Substitutions in a nanobody against a Paracoccaceae endonuclease

The target was an endonuclease from the bacterial family Paracoccaceae, and the sequence used may represent a single domain of it.

Target sequence: MTGLAAEDSVARHYARKGRVIEARRWRGPGGEIDMILREGARLVFVEVKASRSFDAAICRLTRRQIDRICRSAEAYCGAAPDGLLTEMRFDLALVDARGAVRVIENAFDAG

Starting nanobody (VHH) sequence: EVQLVESGGGLVQAGGSLRLSCVASGITFSLYIMAWYRQPPGNERDWVATIFKSGAEYADSVKGRFTVSRDNAKNTLYLQMNSLEPEDTATYYCWDITDDIWGQGTLVTVSS

Structure prediction before any mutation:
Amino acid sequence: MTGLAAEDSVARHYARKGRVIEARRWRGPGGEIDMILREGARLVFVEVKASRSFDAAICRLTRRQIDRICRSAEAYCGAAPDGLLTEMRFDLALVDARGAVRVIENAFDAG
Amino acid sequence: EVQLVESGGGLVQAGGSLRLSCVASGITFSLYIMAWYRQPPGNERDWVATIFKSGAEYADSVKGRFTVSRDNAKNTLYLQMNSLEPEDTATYYCWDITDDIWGQGTLVTVSS
């Protein structure tokens, strides 16, 4: 159950930092978004990648997955108060075998 | 189709510096996540560094000595290597992680 354990590690990481998690495992037209944070009017879409090490986790991100995430993020924003004008950021949360979390903020763009 | 070409490798003495370049051609919107890997003679490829839209991550063995950067106007990824050690001898590859495209590599030899 690496995916659930990794997501829980990331959620705990954000909770310790006082970040507001608005949704988890949100299903959109491009598929599931692992985590969505609220920062005022800005939404942060988080992809969680877990592996034996941070470098192995980085290598699991693919172009197809970026496109999928962006499609679902646009749908999520369409329901938000500012609609498609909502400020979006895409972060990558890496989890190693020990459950350590490293977050790379603003890791990629909506294509 | 994206193609990546590394250059800047060569023979350098320990303690020296070298800057590698990776020029991308056929670029579209997909080059936000790029990486450097190296393959020492007779060994597997090792991760060196990854650059994201904002920020970079480094392997512990090169942190503080190597700096990755990019010039989006020139479609070029750089690796500045300082304080080189014989253990840094390898063929260095650039990699477009999101498109899974590898360059052909450039050889760096560090002599003592």

Residues are numbered sequentially along each chain, without an antibody numbering scheme. The site on the target combined a largely helical stretch from Phe54 to Asp67, the strand residues Leu92, Leu94, Arg102 and Ile104, and the terminal loop from Glu105 to Gly111. It offered both nonpolar side chains, such as Ile58 and Ile66, and charged ones, such as Arg63 and Asp109.

The starting nanobody met this surface with CDR2 (Thr50, Phe52, Lys53, Ser54 and Glu57), CDR3 (Trp95, Thr98 and Asp99) and the framework residue Trp47. Each variant was built on and compared with the best design so far, called the template. All structures and all rises or falls in binding were computed predictions, and none was checked by experiment.

1. F52L, in CDR2, ranked lower than the starting design. Phe52 had rested against a nonpolar patch formed by the target's Ile58, Leu92, Ile104 and Ala107, whereas the leucine variant could not be placed reliably on the target. Leucine is hydrophobic too, but it is smaller and lacks a flat ring, so it may have covered the patch less well. The starting design remained the template.

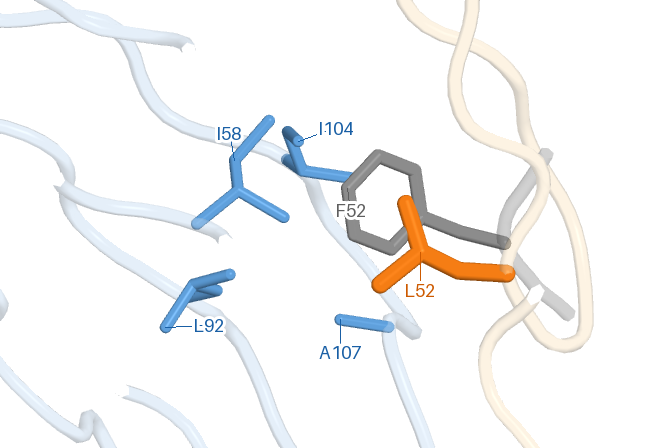
F52L, with the old side chain in gray, the new one in orange, and target residues Ile58, Leu92, Ile104 and Ala107 in blue. In every panel, a dashed line is a polar contact in that particular model; the description keeps to bonds found in a majority of the models.

2. Y32L, in CDR1, ranked higher. The tyrosine had made no consistent contact, while the leucine lay against the target's Ile66, a natural pairing of aliphatic side chains. The binder's Ser54 also gained a hydrogen bond to the backbone of target Glu105. The benefit could have come from these contacts or from removing the bulky tyrosine. This variant became the template.

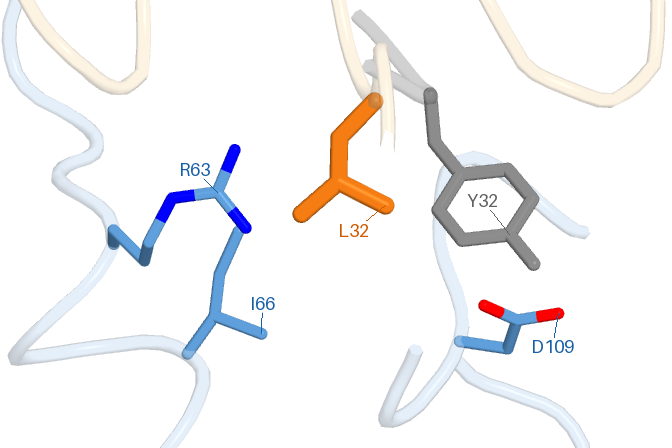
Y32L beside target residues Arg63, Ile66 and Asp109.

3. With F52M, predicted affinity was far lower, and the substitution was discarded. In the template, the ring of Phe52 touched the target's Ile58, Ile104 and Ala107; with methionine, no dependable binding geometry emerged. A flexible chain was probably a poor substitute for a rigid aromatic face, even though both are nonpolar.

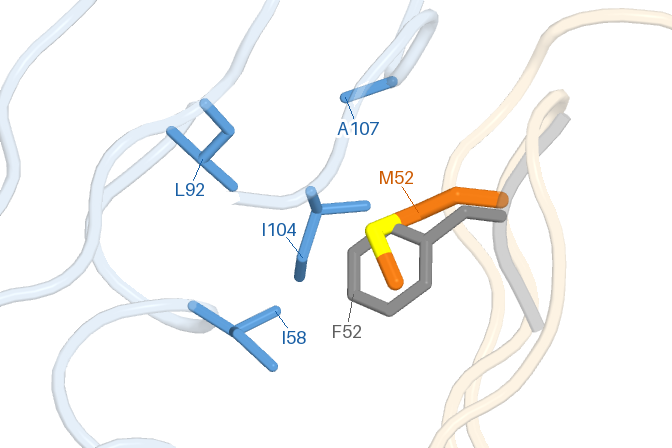
F52M with target residues Ile58, Leu92, Ile104 and Ala107.

4. The CDR1 substitution I33W ranked far lower and was not kept. Ile33 had only grazed the target's Ile58, Leu61 and Ala107, and the tryptophan variant had no well-defined position on the target. There may have been too little room for an indole ring, since even a residue in light contact can sit in a tight space.

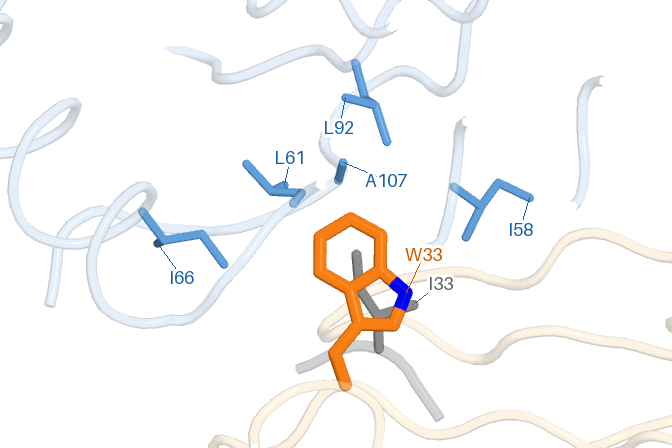
I33W among target residues Ile58, Leu61, Ile66, Leu92 and Ala107.

5. I33T, at the same position, gave far lower predicted affinity. The light contacts with target Ile58, Leu61 and Ala107 gave way to an uncertain complex. Threonine is branched like isoleucine but smaller and polar. Taken with the tryptophan result, this suggested a need for a medium-sized nonpolar residue, perhaps to support the binder's own loops. Ile33 stayed.

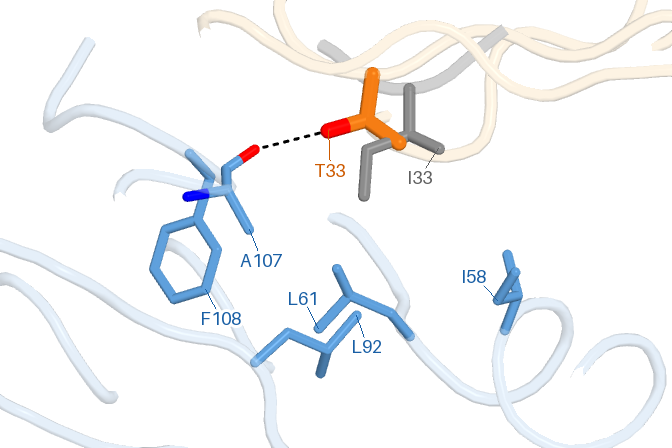
I33T near target residues Ile58, Leu61, Leu92, Ala107 and Phe108.

6. Predicted affinity was lower with S30W, in CDR1, so the template was unchanged. Ser30 had sat at the margin of the interface, just brushing the target's Arg63 and Gly111. The variant yielded no trustworthy arrangement of the two proteins, possibly because so large a side chain was hard to accommodate in this part of the loop.

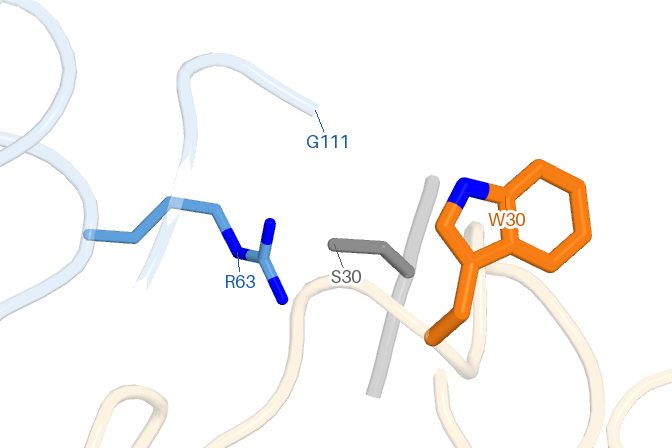
S30W, with the variant laid onto the earlier design's pose, beside target residues Arg63 and Gly111.

7. F52H ranked far lower than the template and was dropped. Phenylalanine's contacts with target Ile58, Ile104 and Ala107 had no reliably modelled counterpart in the variant. Histidine retains a flat ring, but a smaller and more polar one, which suggested that ring shape alone did not satisfy this hydrophobic patch.

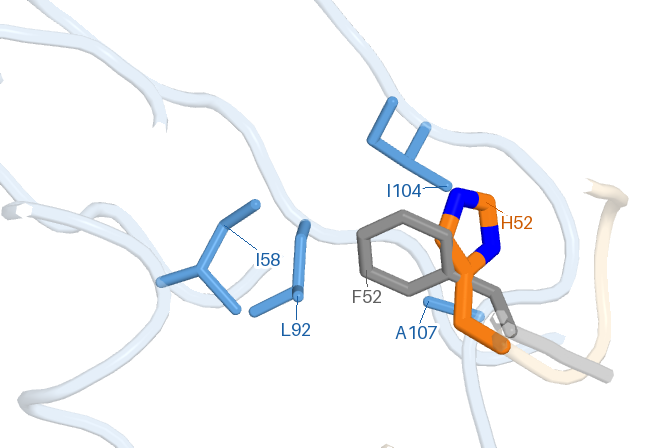
F52H, with the variant laid onto the earlier design's pose, near target residues Ile58, Leu92, Ile104 and Ala107.

8. In CDR3, D99W lowered predicted affinity. Asp99 lay against the target's Arg63 in this template, although without the salt bridge seen in the starting design. Tryptophan removed a negative charge beside that arginine and added bulk. The resulting complex was too uncertain to show which change mattered, and aspartate was retained.

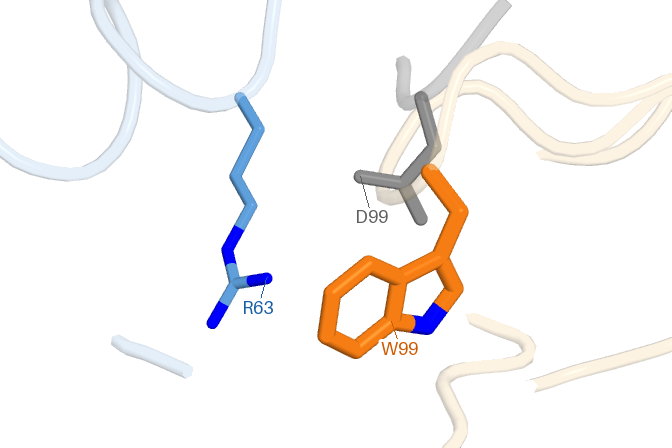
D99W next to target residue Arg63.

9. The D99S variant ranked lower and was set aside. Where aspartate had touched target Arg63, serine made no lasting contact. Because a small residue also fared worse, excess bulk could not account for both results at position 99. Losing the contact with the arginine was a possible contributor.

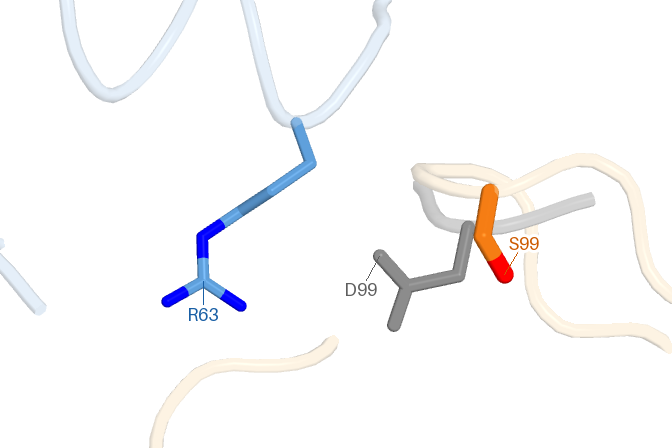
D99S with target residue Arg63.

10. I97V, in CDR3, left predicted affinity about the same. Isoleucine and valine both skimmed the target's Ile58, Cys59 and Leu61. Valine is one carbon smaller but similarly branched and nonpolar, and that carbon apparently contributed little here. With no clear gain, the template kept Ile97.

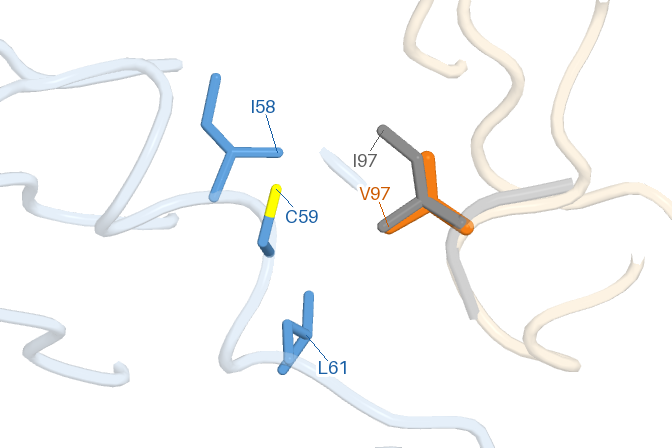
I97V alongside target residues Ile58, Cys59 and Leu61.

11. For F52A, predicted affinity was far lower. Cutting the side chain back to a methyl group removed the ring that had covered target Ile58, Ile104 and Ala107, and the binder no longer found a convincing placement. Along with the leucine, methionine and histidine results, this pointed to a need for size, flatness and hydrophobicity together. Phe52 remained.

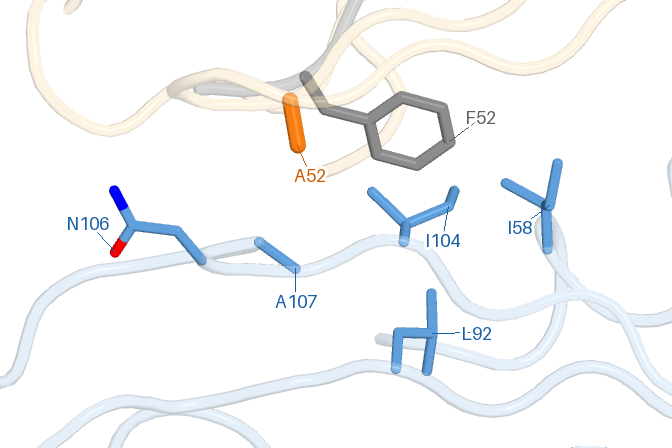
F52A among target residues Ile58, Leu92, Ile104, Asn106 and Ala107.

12. L32A ranked about level with the template. Alanine gave up leucine's contact with target Ile66 and only just reached target Arg63. Elsewhere, the binder's Leu31, Ile97 and Thr98 gained contacts with the target's Gly111, Cys59 and Thr62, respectively. These may have compensated, or the earlier benefit of Y32L may have come mostly from removing tyrosine. Leu32 was kept.

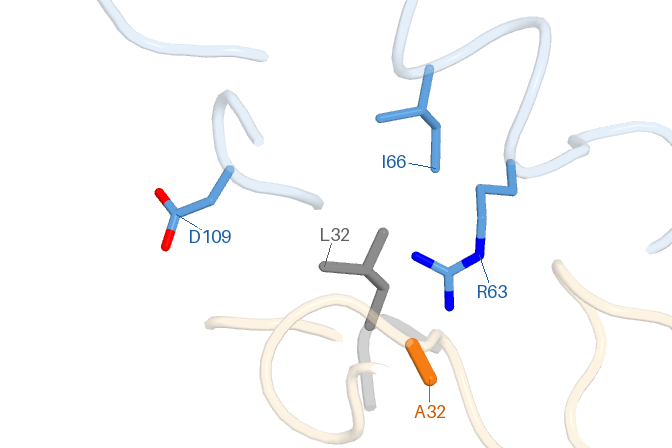
L32A near target residues Arg63, Ile66 and Asp109.

13. S30N in CDR1 and E57I in CDR2, made together, ranked far higher. Ser30 had faintly touched target Arg63 and Gly111, whereas Asn30 had no stable contact. Glu57 had formed a salt bridge with target Arg102 and touched Ile104; Ile57 instead leaned against target Ile58 and Arg102. The binder's Ser54 exchanged its hydrogen bond to the backbone of target Glu105 for one to Asn106, and the binder's Lys63 came near the like-charged target Arg102.

Exposed salt bridges often contribute little because the charges interact well with water, so added nonpolar packing was a plausible source of the gain. Neither substitution was tested alone, however, and neither could be given the credit. Both entered the template.

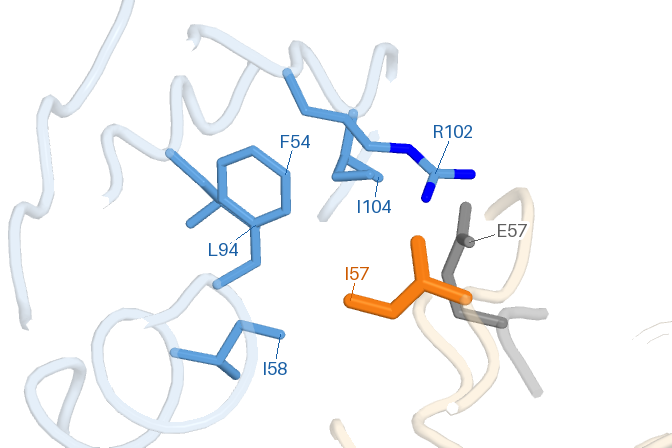
E57I with target residues Phe54, Ile58, Leu94, Arg102 and Ile104.

14. Predicted affinity was higher with F29R, in CDR1. Phe29 had not engaged the target consistently. Arg29 formed a salt bridge with target Asp67, donated a hydrogen bond to the backbone of Ala110 and lay alongside Arg63. That last contact brought positive charges close together, but the new polar interactions presumably outweighed the repulsion. The variant became the template.

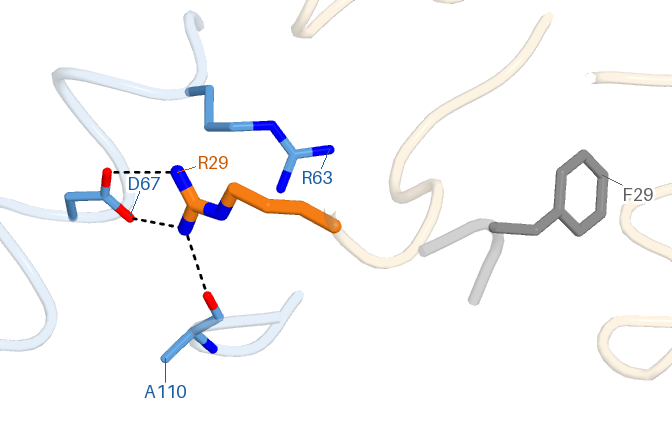
F29R, with the old binder laid onto the new pose, beside target residues Arg63, Asp67 and Ala110.

15. N30A made no appreciable difference to the ranking. In the current template, Asn30 touched target Gly111 and used its backbone to hydrogen-bond with target Arg63. Alanine preserved both interactions, as a backbone bond needs no particular side chain. The asparagine amide therefore seemed dispensable in this setting, although Asn30 stayed in the template.

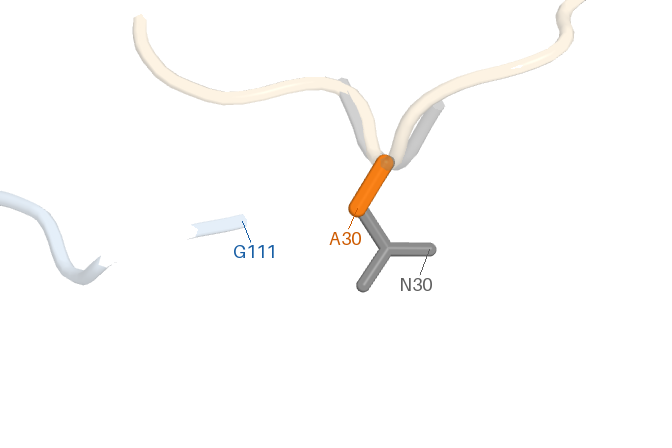
N30A next to target residue Gly111.

16. Combining I57T with D99E gave far lower predicted affinity, and neither was carried forward. Ile57 had pressed against target Ile58 and Arg102, while threonine made only glancing contact with those residues and Ile104. Glu99 preserved the salt bridge that Asp99 made with target Arg63 in this template. The binder's Phe52 and Ile97 lost contact with target Leu92 and Ile58, respectively, and its Thr98 gained contact with target Thr62. Looser nonpolar packing was a reasonable explanation, but the effect of threonine could not be separated from that of the longer acidic side chain.

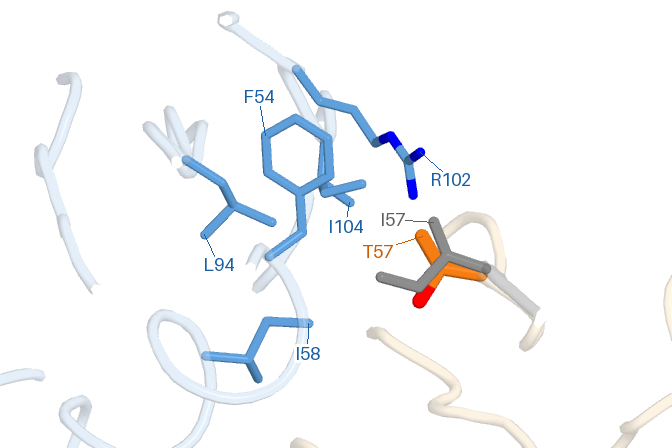
I57T among target residues Phe54, Ile58, Leu94, Arg102 and Ile104.

17. D99F ranked about the same as the template and was not adopted. The salt bridge to target Arg63 disappeared, and phenylalanine found no regular partner. Other CDR3 contacts shifted: Ile97 moved from target Ile58 to Leu61 and Thr62, and Trp95 left target Cys59. The binder's Thr98 replaced its backbone-to-backbone hydrogen bond with target Arg63 by another hydrogen bond to that residue. This rearrangement may have offset the missing charge pair.

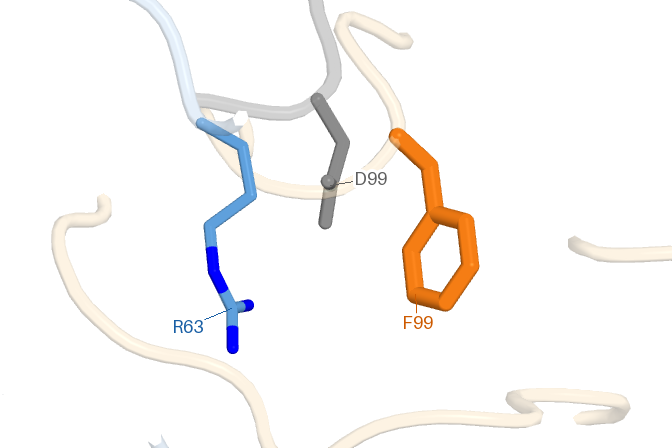
D99F beside target residue Arg63.

18. With D99H, predicted affinity was lower, and the template stood. Histidine gave up the salt bridge to target Arg63 and made no persistent contact of its own. The binder also lost the contact of Ile97 with target Ile58 and the backbone hydrogen bond between Thr98 and target Arg63. These losses resembled those with phenylalanine, but no new contacts accompanied them, which could explain the different outcome.

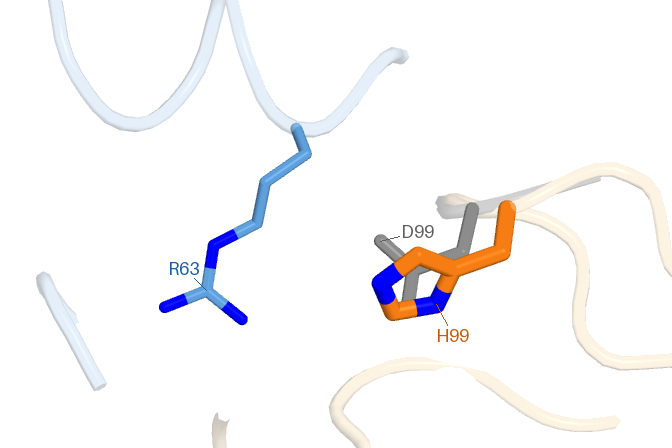
D99H near target residue Arg63.

The best design overall was variant 14, which carried F29R, S30N, Y32L and E57I. It ranked far higher than the starting nanobody, and its interface was predicted with confidence.

Final nanobody sequence: EVQLVESGGGLVQAGGSLRLSCVASGITRNLLIMAWYRQPPGNERDWVATIFKSGAIYADSVKGRFTVSRDNAKNTLYLQMNSLEPEDTATYYCWDITDDIWGQGTLVTVSS

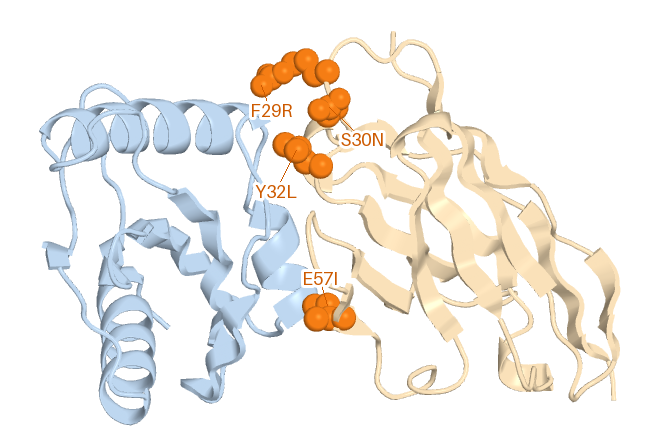
The whole final complex, with the target in pale blue, the binder in pale orange and the side chains that differ from the start as orange spheres.

Against this target, the predictions favored a binder that covered the nonpolar patch of Ile58, Leu92, Ile104 and Ala107 with phenylalanine at position 52. They also favored isoleucine at binder position 33 and designs with isoleucine at 57, although the evidence for 57 came only from paired substitutions. At binder position 32, leucine or alanine appeared preferable to tyrosine. Position 30 accepted asparagine or alanine, and position 97 accepted isoleucine or valine.

Among polar contacts, the predictions favored arginine at binder position 29, reaching target Asp67 and Ala110. No replacement improved on the binder's Asp99 opposite target Arg63, though phenylalanine matched it without a salt bridge. The binder's Lys53, Ser54 and Thr98 supplied backbone hydrogen bonds to target Ala107, Asn106 and Arg63, respectively, and Lys53 also paired with target Asp109, but alternatives at those positions were not tested.

The changes to avoid, by these predictions, were tryptophan at binder position 30, tryptophan, serine or histidine at 99, and the combination of I57T with D99E. The most consistent large penalties came from giving position 33 a much bulkier or a polar residue, and from replacing the ring of Phe52 with something small, flexible or polar.